A nanobody against a Eubacteriales carrier domain

A methionine on a helix of the target, a carrier domain-containing protein from Eubacteriales, lies among hydrophobic neighbours with acidic residues nearby. The binder facing it is a 120-residue nanobody. Every structure and change in binding described here is a computer prediction, not a measurement.

Target sequence: MNTFVLDFIEKNNLVKINSIDESLFLKGKIQQSFFMYLIIEIEDKYGISFEDEELVIENFDTIQLIESMVICKLEKS

Starting binder: QVQLQESGGGLVQAGGSLRLSCAASGRTLGGDSMAWFRQTPGKEREFVAAILSRRGSTLYADSVKGRLTISRGNAKNTVSLQMNVLKPDDTAVYYCAAIRRRPDYREEYWGQGTQVTVSS

Co-folded model of the target and the binder:
């Protein structure tokens, strides 16, 4: 599990994430407006850039999905 | 500092279009992600659209996707929101925000807002 992303989400939203499969946005645990801040932080941390087509909130709705998106971008760089 | 000033709001009939603009003074916006939020009375401020700093990728709230378009005027230190096929539900005060990531914190600056009113 990527502890950077987990820590960032928990600290900025004052929540506890109980599993890597837990829905973050679509079931309302975290405000959807936070999605933009998450992407800004990830792009800065890892030096990656997501394409418009990838920036769909469903692609980032769990810790596991976020890690998959980051790994995919790093492998293609 | 950066100071942000929104413009282009107004009254429009449903199905119409408006173009909002956000101008910055005090620094260039090249290192900033830019966003638009909106707020109706009695509700929380709602995300609308953003254009990211690294390569200019865009993201949109589901409620506006396909109707609103964010764009950046790099040479003129501005960001715009093209609003098409407007609905009464789009009535709100629209705020521009500039977000820059620093090593230990996130800088955020907000404009004062511009009113958009969509009549049926």
């Amino acid at each position: 599990m990527n502890t950077f992303v987990l820590d960032f989400i928990e600290k900025n939203n004052l929540v506890k994430i109980n599993s890597i499969d837990e829905s973050l946005f679509l079931k309302g645990k975290i405000q959807q407006s936070f999605f933009m801040y998450l992407i800004i932080e990830i792009e800065d941390k890892y030096g990656i850039s997501f394409e418009d087509e990838e920036l769909v909130i469903e692609n980032f709705d769990t810790i596991q999905l976020i890690e998959s998106m980051v790994i995919c971008k790093l492998e293609k760089s | 500092q950066v100071q942000l000033q929104e413009s282009g709001g107004g009254l429009v009939q449903a199905g119409g279009s408006l173009r909002l603009s956000c101008a910055a003074s005090g620094r260039t916006l090249g290192g900033d992600s830019m966003a638009w939020f909106r707020q109706t009375p009695g509700k929380e401020r709602e995300f609308v659209a953003a254009i990211l700093s690294r390569r200019g990728s865009t993201l949109y709230a589901d409620s506006v996707k396909g109707r609103l378009t964010i764009s950046r005027g790099n040479a003129k230190n501005t960001v715009s929101l093209q609003m098409n096929v407007l609905k009464p539900d789009d009535t709100a005060v629209y705020y521009c925000a500039a977000i820059r990531r620093r090593p230990d914190y996130r800088e955020e600056y907000w404009g004062q807002g511009t009113q958009v009113t969509v009549s049926s």

Numbering is sequential along each chain and follows no antibody scheme. The methionine is the target's Met36, flanked by Phe35, Tyr37 and Ile40, and the binder meets this surface with its three CDR loops and part of its framework. Each variant is built on and compared with the template, meaning the best design so far. All edits are to the binder.

Variant 1. S57K+L59R changes CDR2, where Ser57 hydrogen-bonds to the backbone of the target's Phe50 and Leu59 rests against its Phe35 and Met36. The double substitution is predicted to reduce affinity sharply. No reliable bound arrangement emerges. Long, charged side chains may suit neither a close backbone contact nor a hydrophobic patch, but their effects cannot be separated.

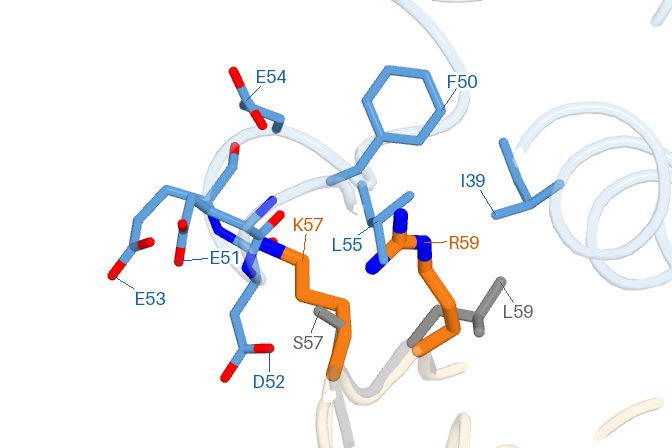
S57K+L59R laid onto the template's pose near the target's Phe50, Asp52 and Leu55, with old side chains gray, new ones orange and target residues blue. Each close-up shows one of several predicted models, with close polar atoms joined by dashes; the text goes by what most predictions agree on, which may be fewer bonds.

Variant 2. L59N+R101P replaces the same leucine along with Arg101 in CDR3, which touches the target's Asp44 and forms a salt bridge with its Glu41. With these edits, the complex is expected to be much less stable. Asn59 keeps the target's Phe35 but loses Met36, as does the binder's Ala35. Pro101 touches the target's Ile40 and Asp44 but has no charge to offer Glu41. Either edit could be responsible.

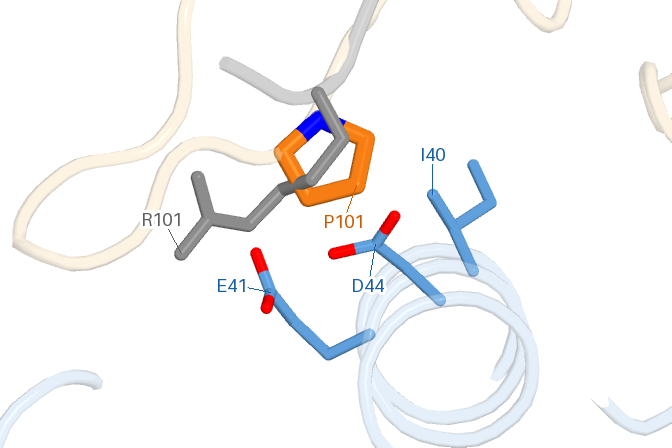
R101P beside the target's Ile40, Glu41 and Asp44.

Variant 3. R54H edits a CDR2 arginine that lies against the target's Glu43 and Gly47 and hydrogen-bonds to Ser49 and the backbone of Gly47 and Ile48. With R54H, the binder likely ranks below the template. His54 retains only the Glu43 contact. Histidine is shorter and has fewer hydrogen-bond donors, so it probably cannot engage the target's loop as arginine does.

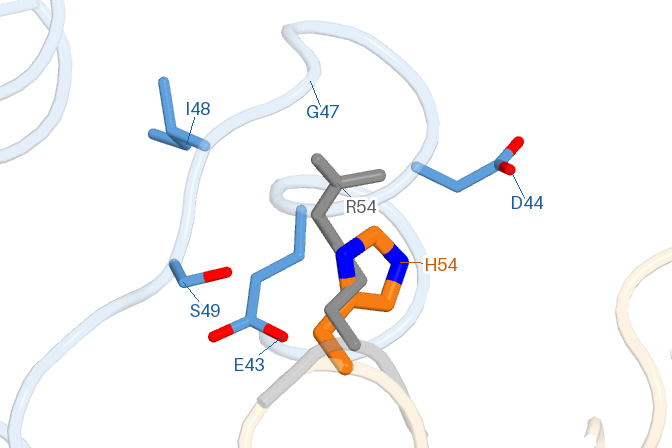
R54H with the target's Glu43, Gly47, Ile48 and Ser49.

Variant 4. A35G removes a CDR1 methyl group that touches the target's Met36. The A35G form is predicted to grip the target far less tightly. Gly35 only grazes Met36, and the binder's Leu52 loses the target's Ile40. So large an effect suggests that alanine also steadies the surrounding structure, which flexible glycine would do poorly.

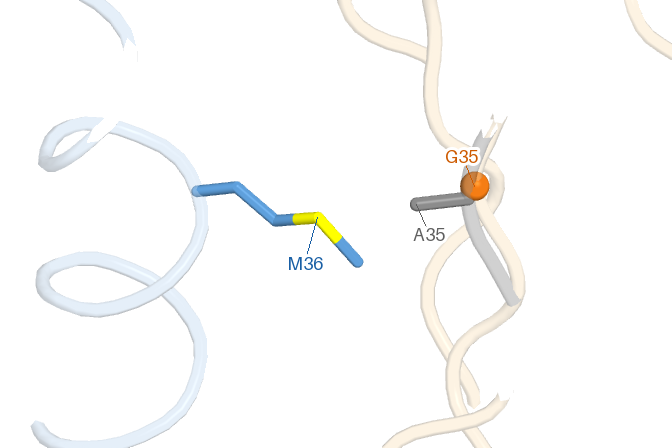
A35G next to the target's Met36.

Variant 5. R55K swaps one positive side chain for another in CDR2, where Arg55 touches the target's Ser49. Computed affinity following R55K turns out higher. Lys55 keeps Ser49 and adds a salt bridge with the target's Glu51. The charge is unchanged, so the gain probably comes from where lysine places it. R55K enters the template.

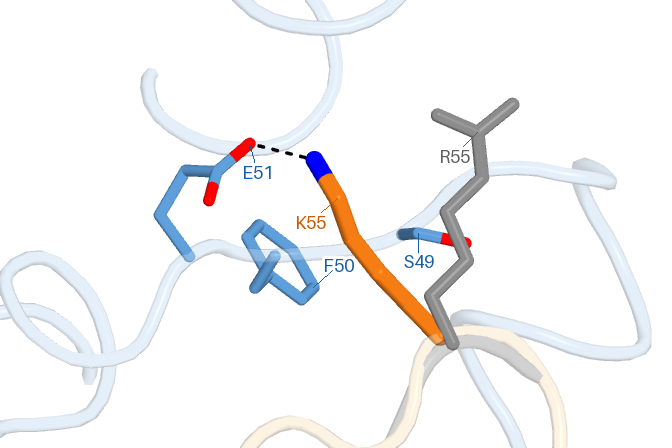
R55K with the target's Ser49, Phe50 and Glu51.

Variant 6. R101K makes the same exchange in CDR3, where Arg101 touches the target's Glu41 and Asp44 but pairs only with Glu41. The binder's modelled grip is thereby tightened. Lys101 forms salt bridges with both acids, and its compact charged tip may simply fit this spot better. R101K is carried forward too.

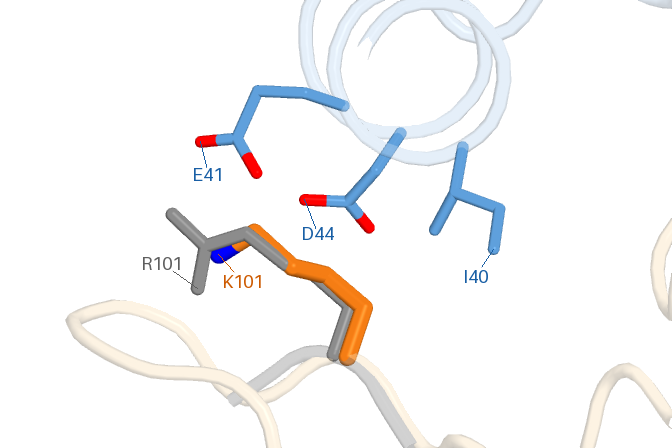
R101K with the target's Ile40, Glu41 and Asp44.

Variant 7. L52E puts an acid in CDR2 where Leu52 leans on the target's Ile40. The substitution is predicted to reduce affinity greatly, and the binder finds no dependable placement. A carboxylate here would probably shed water against a hydrophobic surface while also approaching the target's negative Glu43.

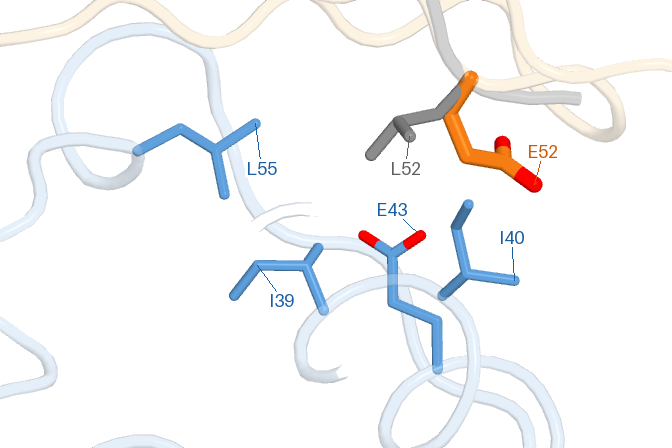
L52E near the target's Ile39, Ile40 and Glu43.

Variant 8. L52V shortens that leucine, the partner of the target's Ile40, while keeping it hydrophobic. Assuming the binder acquires L52V, the modelled complex will be far less stable. Val52 touches the target's Ile39 instead of Ile40. Hydrophobicity alone seems insufficient here, and leucine's length and branching probably matter.

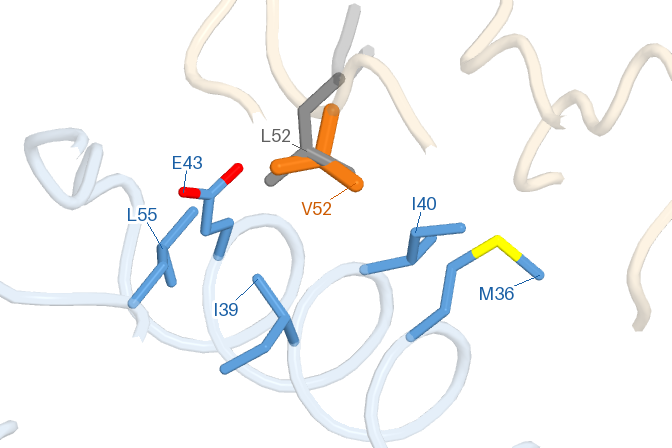
L52V among the target's Met36, Ile39 and Ile40.

Variant 9. L59D exchanges the leucine against the target's Phe35 and Met36 for a short acid. With L59D, the binder likely ranks below the template. Asp59 holds Phe35 but loses Met36, as asparagine did. This lone edit suggests that the patch prefers a nonpolar side chain able to cover both.

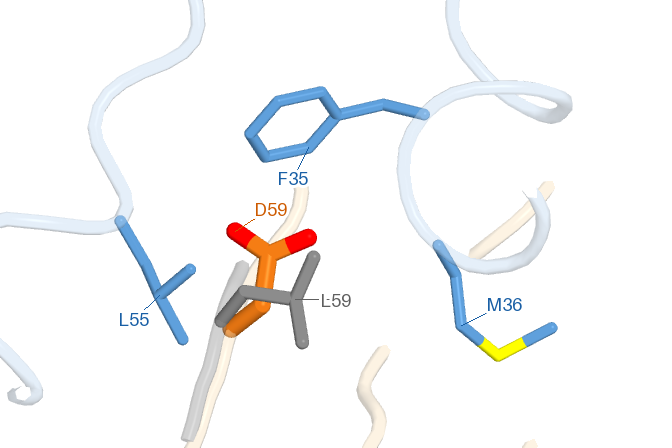
L59D facing the target's Phe35, Met36 and Leu55.

Variant 10. R106F places an aromatic ring in CDR3, where Arg106 lies against the target's Tyr37. The R106F form is expected to grip about as tightly as the template. Phe106 touches the target's Phe8 and Ile40 as well as Tyr37, but the binder's Ile99 trades Ile40 for Tyr37, and Lys101 loses its salt bridge with Asp44. Gains and losses may cancel. The template keeps Arg106.

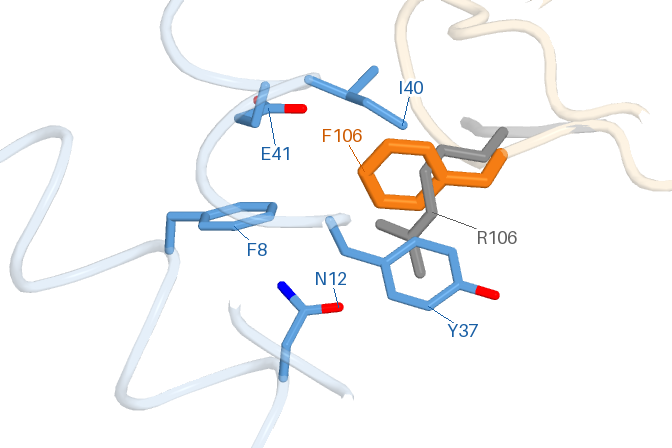
R106F with the target's Phe8, Tyr37 and Ile40.

Variant 11. L59E+K101R replaces the leucine on the target's Phe35 and Met36 and the lysine paired with its Glu41 and Asp44. Predicted affinity turns out much lower, with no trustworthy pose. Arginine at 101 was compatible with a bound pose earlier, so the acid at 59 is the likelier disruption, although glutamate is not tested alone.

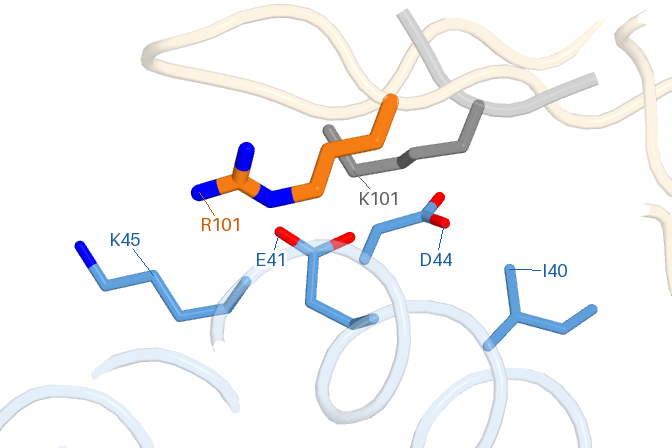
K101R near the target's Ile40, Glu41 and Asp44.

Variant 12. R106I replaces the arginine on the target's Tyr37 with a branched hydrophobic residue. The binder's computed grip stays about as it was, and the edit is not kept. Ile106 merely brushes the target's Tyr37, Ile40 and Glu41, and Lys101 again loses its bridge to Asp44. Position 106 appears tolerant, and that bridge may not be the whole reason for lysine's advantage.

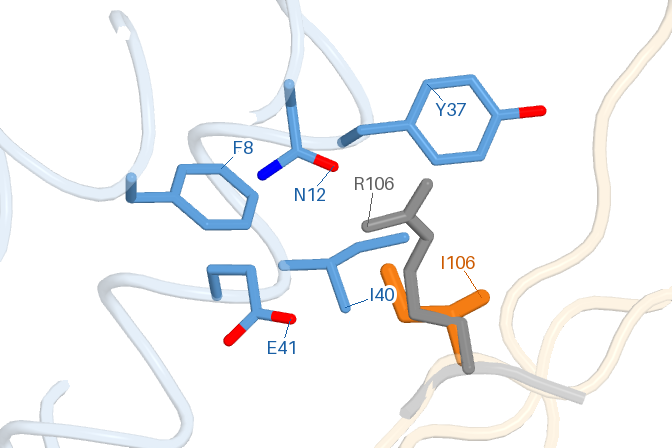
R106I with the target's Tyr37, Ile40 and Glu41.

Variant 13. S33I+L52F enlarges Ser33 in CDR1 and Leu52 in CDR2, both in contact with the target's Ile40. The pair is predicted to reduce affinity substantially. Ile33 touches the target's Met36 and Ile40, while Phe52 meets Met36 and Ile39. New contacts form elsewhere, but the binder's Phe47 and Ala50 lose Met36, and Arg54 loses the target's Glu43. The combined bulk probably displaces neighbours that already fit.

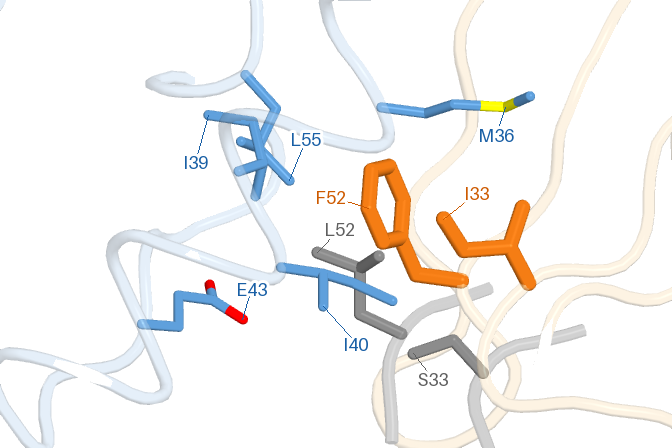
S33I+L52F around the target's Met36, Ile39 and Ile40.

Variant 14. S53R+L59F changes Ser53 in CDR2, which has no consistent target contact, and the leucine on the target's Phe35 and Met36. With these edits, the complex is expected to be more stable. Arg53 forms a salt bridge with the target's Asp44, while Phe59 covers Phe35 and Met36 and extends to Leu55. The binder's Leu52 gains the target's Ile39, though Lys101 gives up its Asp44 bridge and Ala35 eases away from Met36. Charge pairing and wider hydrophobic cover could each help, and both edits join the template.

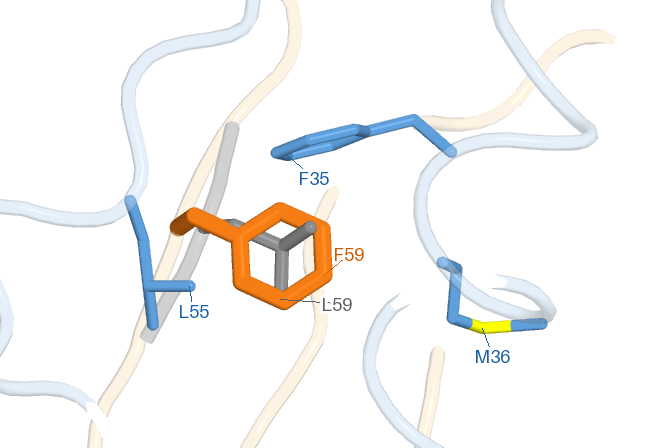
L59F with the target's Phe35, Met36 and Leu55.

Variant 15. A35Y+K101H replaces the alanine that now only skims the target's Met36 and the lysine that touches its Asp44 and pairs with Glu41. With this pair, the binder likely ranks far below the template. No convincing complex is found. Tyrosine may be too large for the space, and mostly uncharged histidine is a poor partner for acids, but neither edit is isolated.

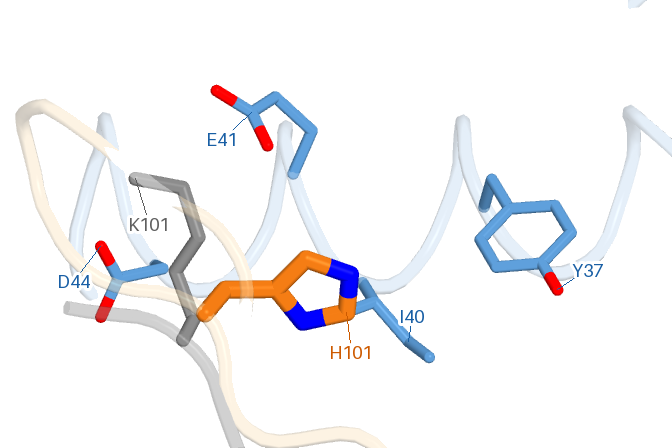
K101H laid onto the template's pose near the target's Glu41 and Asp44.

Variant 16. R54Y+F59Q replaces the arginine bonded to the target's Gly47, Ile48 and Ser49 and the phenylalanine on its Phe35, Met36 and Leu55. This form is predicted to grip much less tightly. Tyr54, like histidine, keeps only the target's Glu43, and the binder's Arg53 loses its Asp44 bridge. Gln59 touches the same residues as phenylalanine, though with a polar group. The lost bonds and the added polarity may both contribute.

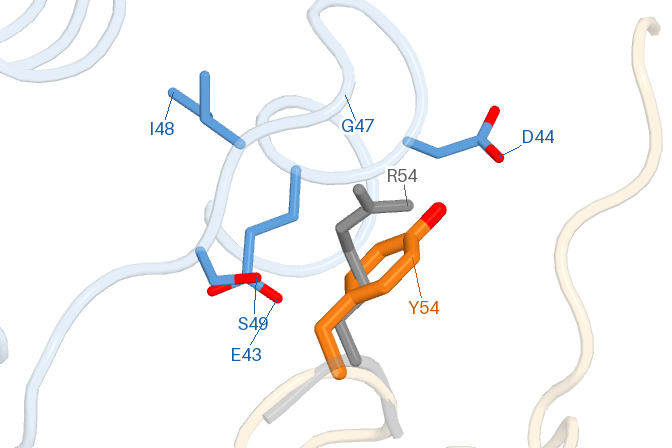
R54Y with the target's Glu43, Gly47, Ile48 and Ser49.

Variant 17. F59D puts aspartate in place of the ring covering the target's Phe35, Met36 and Leu55. Computed affinity turns out far lower, and no credible pose remains. Aspartate costs more here than in variant 9, perhaps because it displaces a larger hydrophobic residue, although the template also differs at position 53.

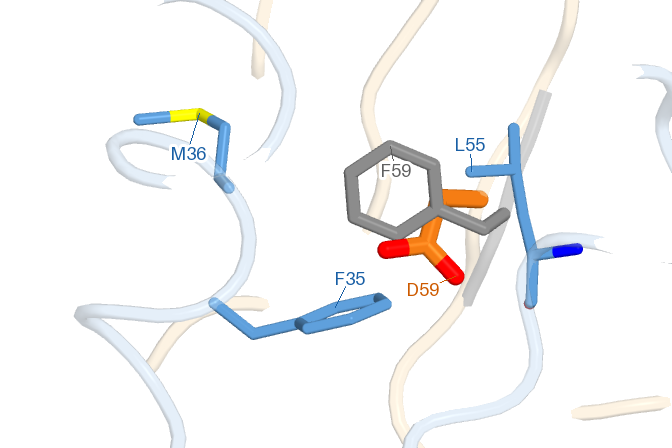
F59D laid onto the template's pose by the target's Phe35, Met36 and Leu55.

The best design is variant 14, which carries S53R+R55K+L59F+R101K and is predicted to bind far better than the starting nanobody.

Final binder: QVQLQESGGGLVQAGGSLRLSCAASGRTLGGDSMAWFRQTPGKEREFVAAILRRKGSTFYADSVKGRLTISRGNAKNTVSLQMNVLKPDDTAVYYCAAIRKRPDYREEYWGQGTQVTVSS

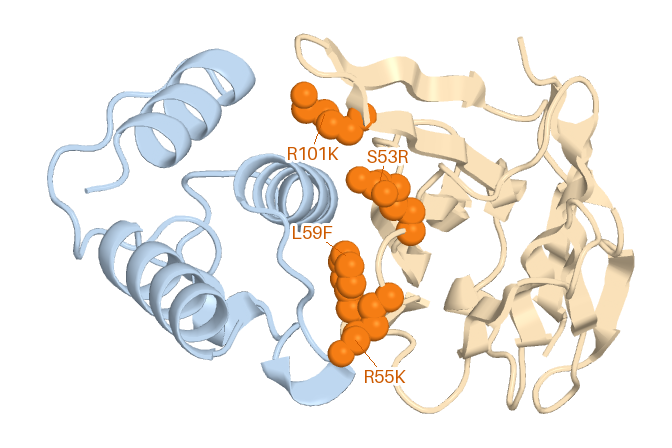
The whole final complex, with the target pale blue, the binder pale orange and side chains that differ from the start as orange spheres.

The predictions favor a closely fitted hydrophobic centre over the target's Phe35, Met36, Ile39, Ile40 and Leu55. On the binder, that means a large nonpolar residue at 59, leucine at 52 and alanine at 35, with Phe37, Phe47, Ala50 and Ile99 surrounding the target's Met36. Around this centre, they favor positive side chains that reach the target's acids: lysine at 55 for Glu51, lysine at 101 for Glu41, and arginine at 53 for Asp44, the last tested only alongside Phe59. Arginine is preferred at 54 for its hydrogen bonds to the target's loop from Gly47 to Ser49, while position 106 accepts hydrophobic replacements without clear gain. The predictions argue against charged or polar groups at 59, an acid or a shorter side chain at 52, glycine at 35, rings at 54, and added bulk at 33 and 52 together.